# Fitting a helical minibinder to the flagellar chaperone FliS

The site on FliS, a bacterial flagellar secretion chaperone, posed a familiar chemical problem. Its helices presented leucine, isoleucine and aromatic side chains alongside glutamate, serine and arginine. A partner had to cover the nonpolar groups while leaving the polar ones access to water or hydrogen bonds.

Target sequence: MFNQGVRAYAQVKVETAVTTANPVQLVVLLYEGAISAIASAKGEMERRNIAEKARLINKAIDIIEGLRNALEFNQGGEIAVSLNDLYLYMIQRLSTANLKNDPALLEEVSGLLTEILGAWETLAQSREGADEAAAAAPPTTSGSIASRA

Starting 68-residue binder: SGEEEALLKIMLIIMNFFERQAIKKGSKYKDKLREIRKKFVSLFKSKKASFEEMLKIFEEFISIVKKD

The two are predicted to dock like this:
Amino acid sequence: MFNQGVRAYAQVKVETAVTTANPVQLVVLLYEGAISAIASAKGEMERRNIAEKARLINKAIDIIEGLRNALEFNQGGEIAVSLNDLYLYMIQRLSTANLKNDPALLEEVSGLLTEILGAWETLAQSREGADEAAAAAPPTTSGSIASRA
Amino acid sequence: SGEEEALLKIMLIIMNFFERQAIKKGSKYKDKLREIRKKFVSLFKSKKASFEEMLKIFEEFISIVKKD
């Protein structure tokens, strides 16, 4: 380890994982899983395989609930609250799609997930490049900065 | 930074979603929401605003959504 100031702003792979860095790749995988389950459910809905469609929709709901439960409200402010509301909306639309066998509602949720996934993928790739190229990190301060702005 | 840019993109996705919902239900706030979103997009593209300024615009948008 070098100077604490340089380490504090540069070398952050482990420390950023305390804030967000490592979980971003997990979030990407969860989004991909939910989108895949919805696509499969749409196919089973078209084939009128009601039991398999319901299982796949419930899988997507479980993934989105996991994403919702992982939100950091203490630090996230209105972004976290808004994202929570969006996840709840998605769950409600998926439940309605299941009840009514309505593929348009599956498509609606899949579209929302796909848009947000794009942002997470960009972030995940940015952090991977930064980790490999740079030793620069912000302070390792997730607990000690809790009283900060 | 890359983290701030990703968060700004997520804010924009959220704003687009709520604006579409306001249009679908005929909200009296739909034109106000569109105006705020366009301001956000303009500042995002021009890079004239700090992250904190962009966050404040997003919070204004959400406050109106909550009134509706």

All structures and effects on binding described here came from computational prediction, not laboratory measurement.

The binder's first helix lay along the site, with Ile10, Ile13, Ile14 and Phe17 against nonpolar target residues. Its third helix met the target's Glu78 and Ile79. Each candidate was made from the best design so far, the incumbent, and compared with it. Changes always refer to the binder.

## Phe17Tyr

Phe17Tyr was predicted to impair binding severely. The binder's Phe17 had rested against the target's Leu86, Tyr89 and Leu112, whereas the candidate could not be placed reliably. Tyrosine adds only a hydroxyl, but that group needs room and a hydrogen-bonding partner, which this largely nonpolar patch may not have offered.

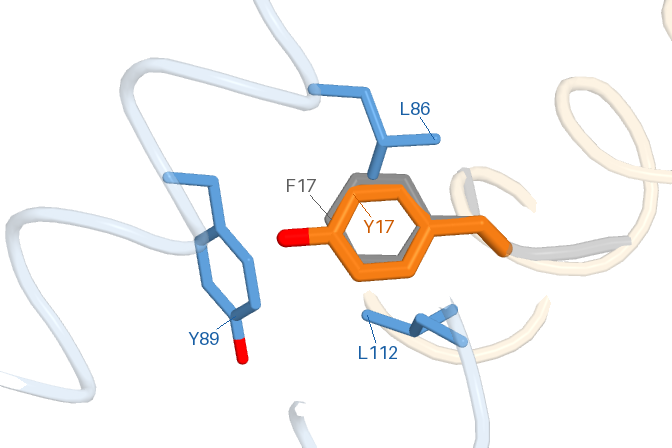
Phe17Tyr overlaid on the incumbent's pose near Leu86, Tyr89 and Leu112, with the old side chain gray, the new one orange and target residues blue. In every panel, a dashed line is a polar contact in that particular model; only those that persist from model to model count as bonds in the text.

## Phe17Tyr + Arg20Met

Phe17Tyr + Arg20Met also ranked far lower, with no dependable pose. The binder's Arg20, one helical turn from Phe17, had made no stable target contact. Exchanging its charge for a flexible nonpolar chain did not rescue the tyrosine.

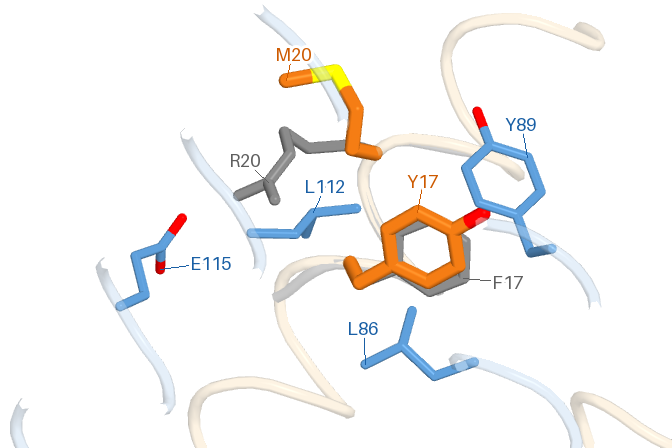
Phe17Tyr + Arg20Met overlaid on the incumbent's pose near the target's Leu86, Tyr89, Leu112 and Glu115.

## Ile14Met

Ile14Met was inferior by the score. The binder's Ile14 had fitted against the target's Ser82 and Leu83, but with methionine the docking became uncertain. Since both side chains are hydrophobic, shape probably mattered: a compact, branched group had given way to a longer, more flexible one.

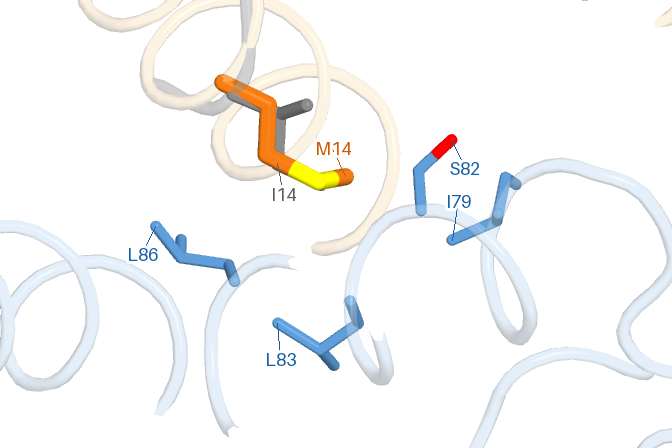
Ile14Met beside the target's Ile79, Ser82, Leu83 and Leu86.

## Gly2Ala + Phe40Tyr

Gly2Ala + Phe40Tyr ranked far higher and became the incumbent. Gly2 had grazed the target's Ser126, and alanine grazed Leu123 as well. Position 40, in the second helix, had no lasting target contact before or after. The binder shifted, bringing its Lys9 against the target's Ala119 while its Gln21 stopped packing against Tyr89.

Alanine favors a helix more than glycine does and may have steadied the binder's N-terminus. The contacts hardly explained so large a gain, however, and neither change was tested alone.

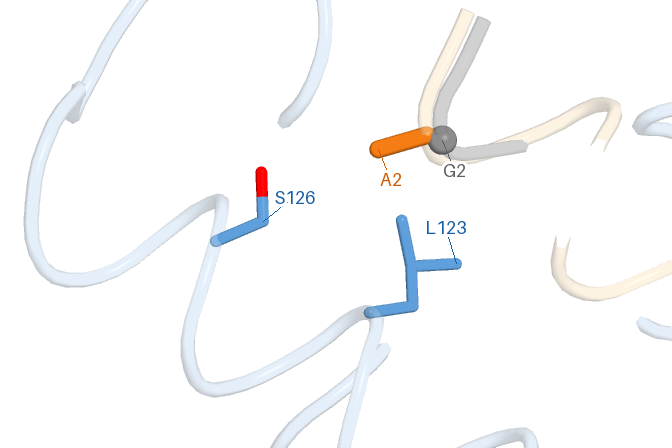
Gly2Ala beside the target's Leu123 and Ser126.

## Lys39Ile

Lys39Ile was predicted to improve binding and was carried forward. Neither side chain at this second-helix position engaged the target, so the effect was presumably indirect. The pose moved, and the binder's Leu7 gained contact with the target's Ile79. The binder's Lys24 also approached the target's Arg93, a normally unfavorable pairing of positive charges that did not prevent the gain.

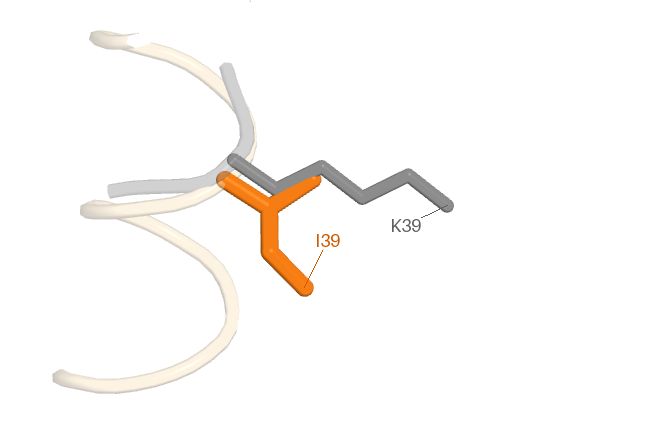
Lys39Ile, with no target residue close enough to be drawn.

## Val41Ala

Val41Ala was probably inferior by the score and was not kept. Both residues stayed clear of the target, although the pose shifted. Removing two methyl groups may have loosened packing within the binder, but the interface contacts offered no explanation.

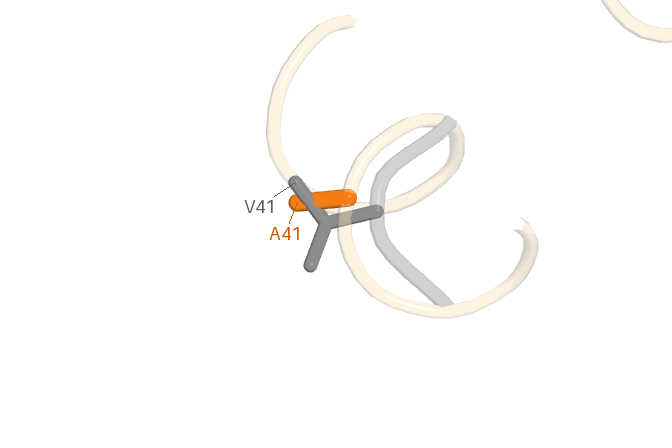
Val41Ala, with no target residue near enough to appear.

## Phe17Tyr + Ile62Thr

Phe17Tyr + Ile62Thr was predicted to destabilize the complex greatly. In the incumbent, Phe17 covered the target's Leu86, Tyr89 and Leu112, while Ile62, in the third helix, leaned on Glu78. The candidate had no trustworthy pose. Because tyrosine alone had already been damaging, the result said little about threonine.

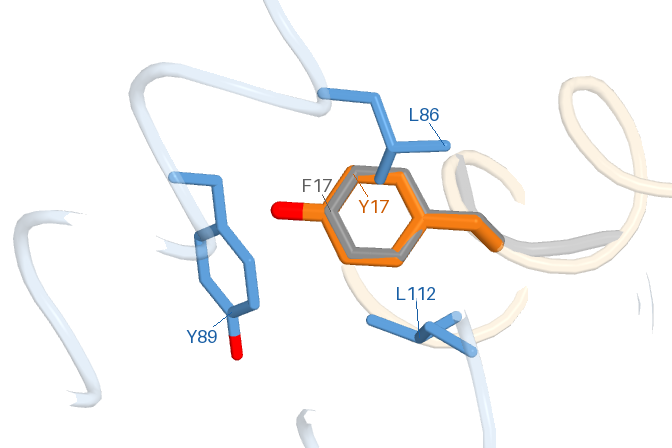
Phe17Tyr overlaid on the incumbent's pose near the target's Leu86, Tyr89 and Leu112.

## Glu3Asp + Phe17Leu

With Glu3Asp + Phe17Leu, the design ranked far lower and its placement became uncertain. The binder's Glu3 had formed a salt bridge with the target's Arg127, and aspartate offered the same charge with less reach. Leucine kept position 17 nonpolar but removed the broad, flat ring. Either loss could have contributed.

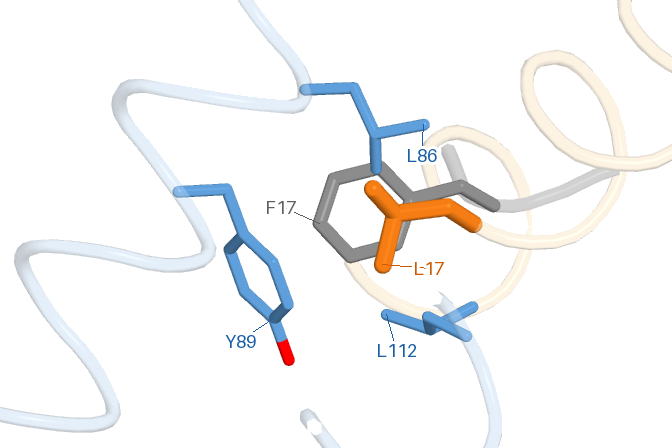
Phe17Leu beside the target's Leu86, Tyr89 and Leu112.

## Leu8Glu + Phe18Asn

Leu8Glu + Phe18Asn was superior by the score and replaced the incumbent. Leu8 had made no persistent target contact, and Phe18 had only brushed the target's Asp85. Neither replacement held a contact, but the binder's Ile10 gained one with the target's Ile116.

Both changes put polar groups on the first helix outside its main binding face. Removing spare hydrophobic surface may have favored a single docking arrangement, although their separate effects remained unknown.

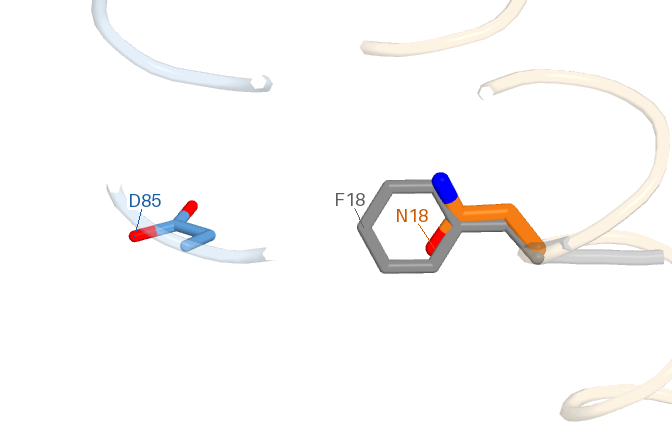
Phe18Asn beside the target's Asp85.

## Ala2Leu + Phe17Leu

Ala2Leu + Phe17Leu was predicted to impair binding greatly. Leu2 rested on the target's Ser126, which alanine had only grazed. Leu17 still reached Tyr89 and Leu112 but lost Leu86, and the binder's Ile14 parted from the target's Leu83. With Phe17Leu now common to two poor candidates, incomplete coverage of the patch was the likelier cause.

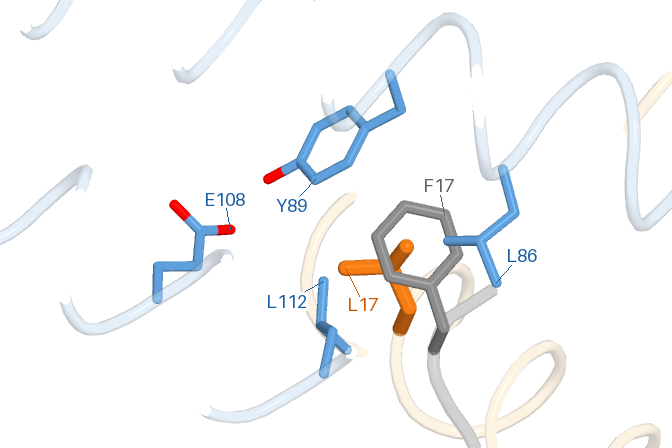
Phe17Leu among the target's Leu86, Tyr89, Glu108 and Leu112.

## Ile62Arg + Lys66Arg

Ile62Arg + Lys66Arg ranked about level with the incumbent, which was retained. Where Ile62 had simply touched the target's Glu78, arginine also reached Ser82 and formed salt bridges with Glu78 and Asp85. Arg66 preserved the lysine's bridge to Glu78. Meanwhile, the pose shifted and the binder's Ile10 lost the target's Leu83.

Exposed ion pairs compete with water and often yield little, and the lost nonpolar contact may have offset any benefit.

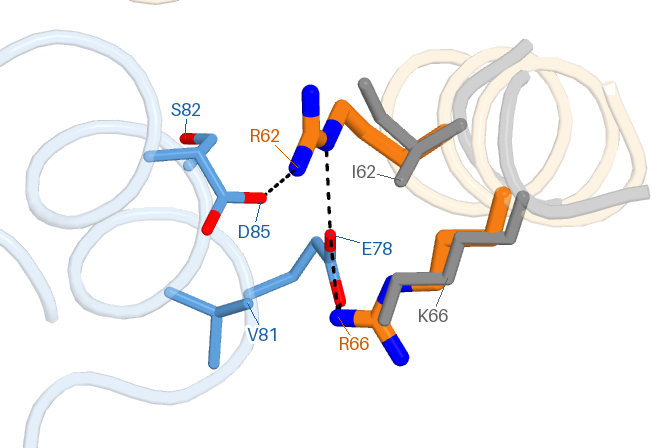
Ile62Arg + Lys66Arg beside the target's Glu78, Val81, Ser82 and Asp85.

## Ile10Ser + Phe17Tyr

The score placed Ile10Ser + Phe17Tyr far below the incumbent, and no reliable pose emerged. The binder's Ile10 had nestled among the target's Leu83, Ile116, Ala119 and Trp120. Small, polar serine would be expected to fill that space poorly, but the accompanying tyrosine at the Leu86, Tyr89 and Leu112 patch could have accounted for the decline by itself.

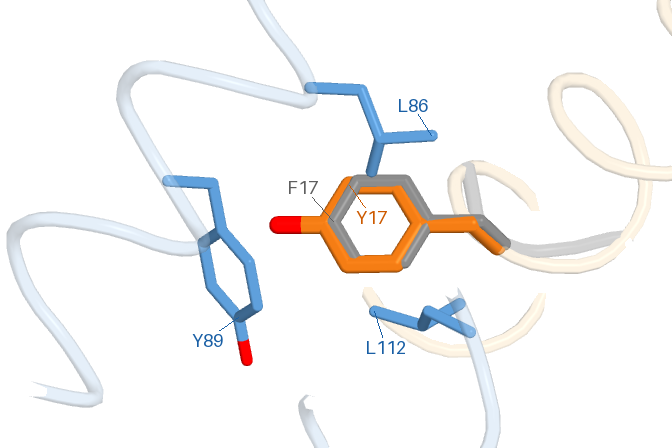
Phe17Tyr overlaid on the incumbent's pose beside the target's Leu86, Tyr89 and Leu112.

## Ala2Lys

Ala2Lys left predicted binding essentially unchanged and was not adopted. Alanine had lightly touched the target's Leu123 and Ser126, while lysine lay against Ser126 without forming a salt bridge. This end of the helix apparently had room for a long, charged side chain but no particular use for it.

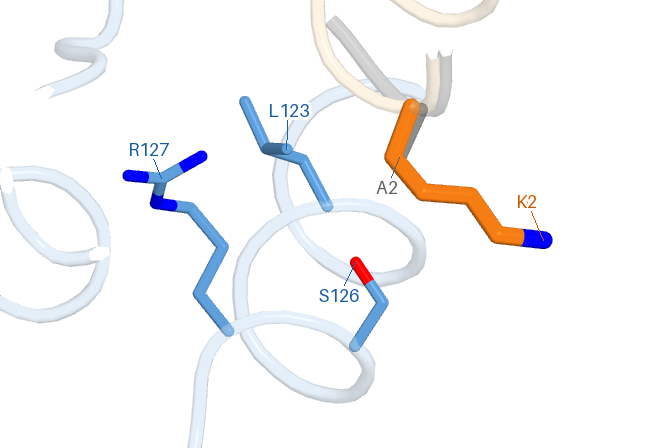
Ala2Lys near the target's Leu123, Ser126 and Arg127.

## Glu3Trp

Glu3Trp scored about the same as the incumbent, which stayed in place. By this stage, the binder's Glu3 only skimmed the target's Leu123 and Ala136. Tryptophan contacted Val24, Trp120, Leu123 and Glu128 and made a backbone hydrogen bond with Glu128, as did the binder's Ala2. The contacts did not explain why this larger footprint earned nothing, although interactions at a helix end may be too mobile to add much.

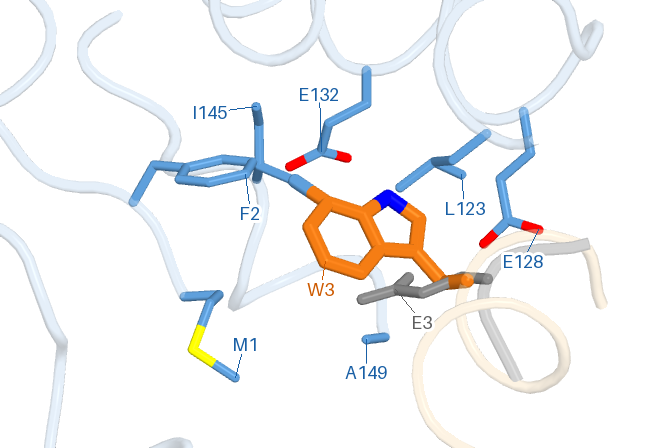
Glu3Trp with nearby target residues, including Leu123, Glu128 and Glu132.

## Phe58Leu + Glu59Tyr

A large destabilization of the complex was predicted for Phe58Leu + Glu59Tyr. The binder's Phe58 had spanned the target's Glu78, Ile79 and Ser82, but leucine reached only Ile79, and the pose shifted. Tyr59 lay against Glu78 just as glutamate had. The shrunken footprint suggested that the ring at position 58 braced the third helix against the target, though the two changes were not separated.

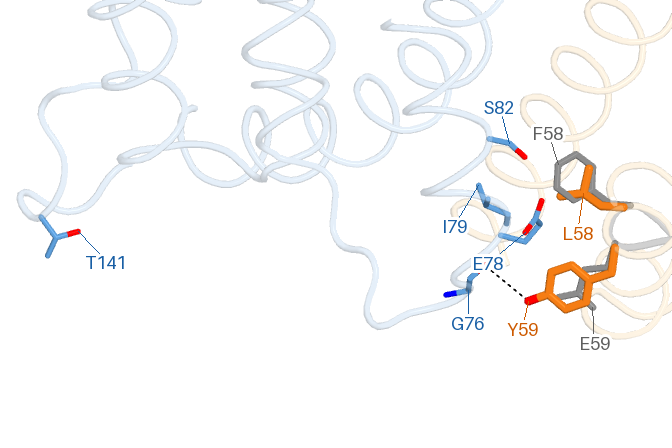
Phe58Leu + Glu59Tyr near the target's Glu78, Ile79 and Ser82.

## Leu7Ile + Ile13Lys

Leu7Ile + Ile13Lys proved far inferior by the score. Ile7 scarcely reached the target's Ile79, on which leucine had rested. Lys13 kept the isoleucine's contact with the target's Glu115 but lost Ile116. Three other binder–target contacts disappeared: Lys9 with Ala119, Ile10 with Ile116, and Ile62 with Glu78.

A new salt bridge from the binder's Arg20 to Glu115 did not make up the difference. Both changes appeared to erode nonpolar packing, so neither could be blamed alone.

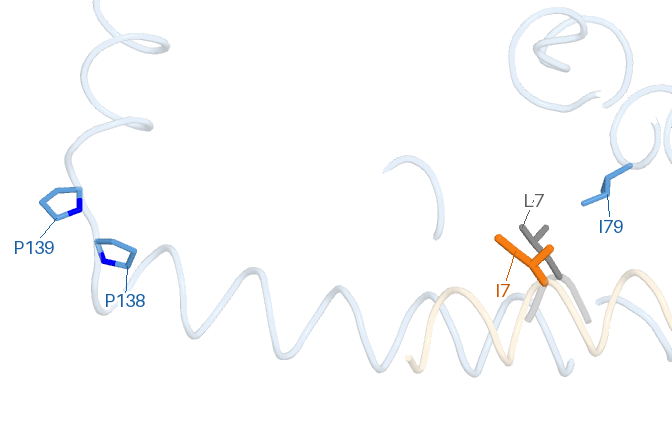
Leu7Ile near the target's Ile79, Pro138 and Pro139.

## Ile10Leu + Phe17Asn

Ile10Leu + Phe17Asn ranked lower and was set aside. Leu10 retained the target's Leu83, Ile116 and Trp120 but lost Ala119. Asn17 touched Leu86 and Leu112 but no longer Tyr89, which instead formed a hydrogen bond with the binder's Gln21. The binder's Ile14 also lost the target's Leu83.

A small amide was probably a poor substitute for the phenyl ring. The contacts left it unclear why this pair suffered less than the candidates carrying leucine or tyrosine at position 17.

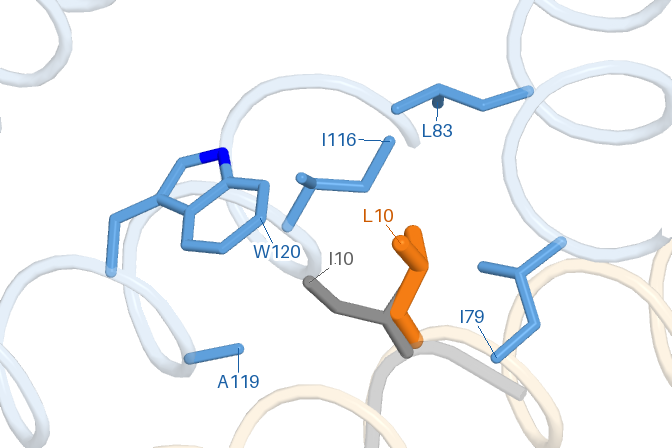
Ile10Leu among the target's Ile79, Leu83, Ile116, Ala119 and Trp120.

## The resulting design

The best design carried Gly2Ala + Leu8Glu + Phe18Asn + Lys39Ile + Phe40Tyr. It ranked far higher than the start, and its interface was predicted with confidence.

Final sequence: SAEEEALEKIMLIIMNFNERQAIKKGSKYKDKLREIRKIYVSLFKSKKASFEEMLKIFEEFISIVKKD

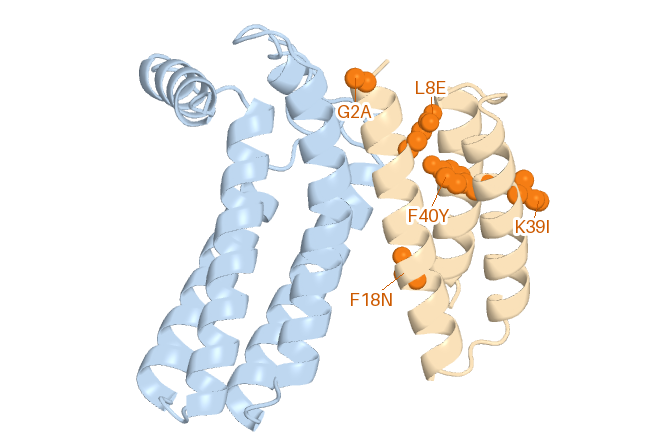
The final complex, with the target pale blue, the binder pale orange and side chains that differ from the start as orange spheres.

## What FliS asked of a binder

The predictions favored a continuous nonpolar stripe on the binder's first helix. Phe17 against the target's Leu86, Tyr89 and Leu112 was the clearest preference: every candidate that replaced it ranked lower, although only tyrosine was tested alone. Branched Ile14 was preferred to methionine against Ser82 and Leu83.

Paired changes gave less direct support for keeping Ile10 among the target's Leu83, Ile116, Ala119 and Trp120, Ile13 against Ile116, Leu7 against Ile79, and the Phe58 ring across Glu78, Ile79 and Ser82. The binder's Met11 and Leu55, never varied, also covered Ile79, and a positive side chain at position 66 paired with Glu78.

All the retained changes lay outside this core, including two polar replacements for hydrophobic residues that made little or no target contact. Extra salt bridges and bulk at the rim brought no net predicted gain. The predictions thus favored refining the surrounding scaffold while avoiding smaller, more polar or differently shaped side chains on the binding face.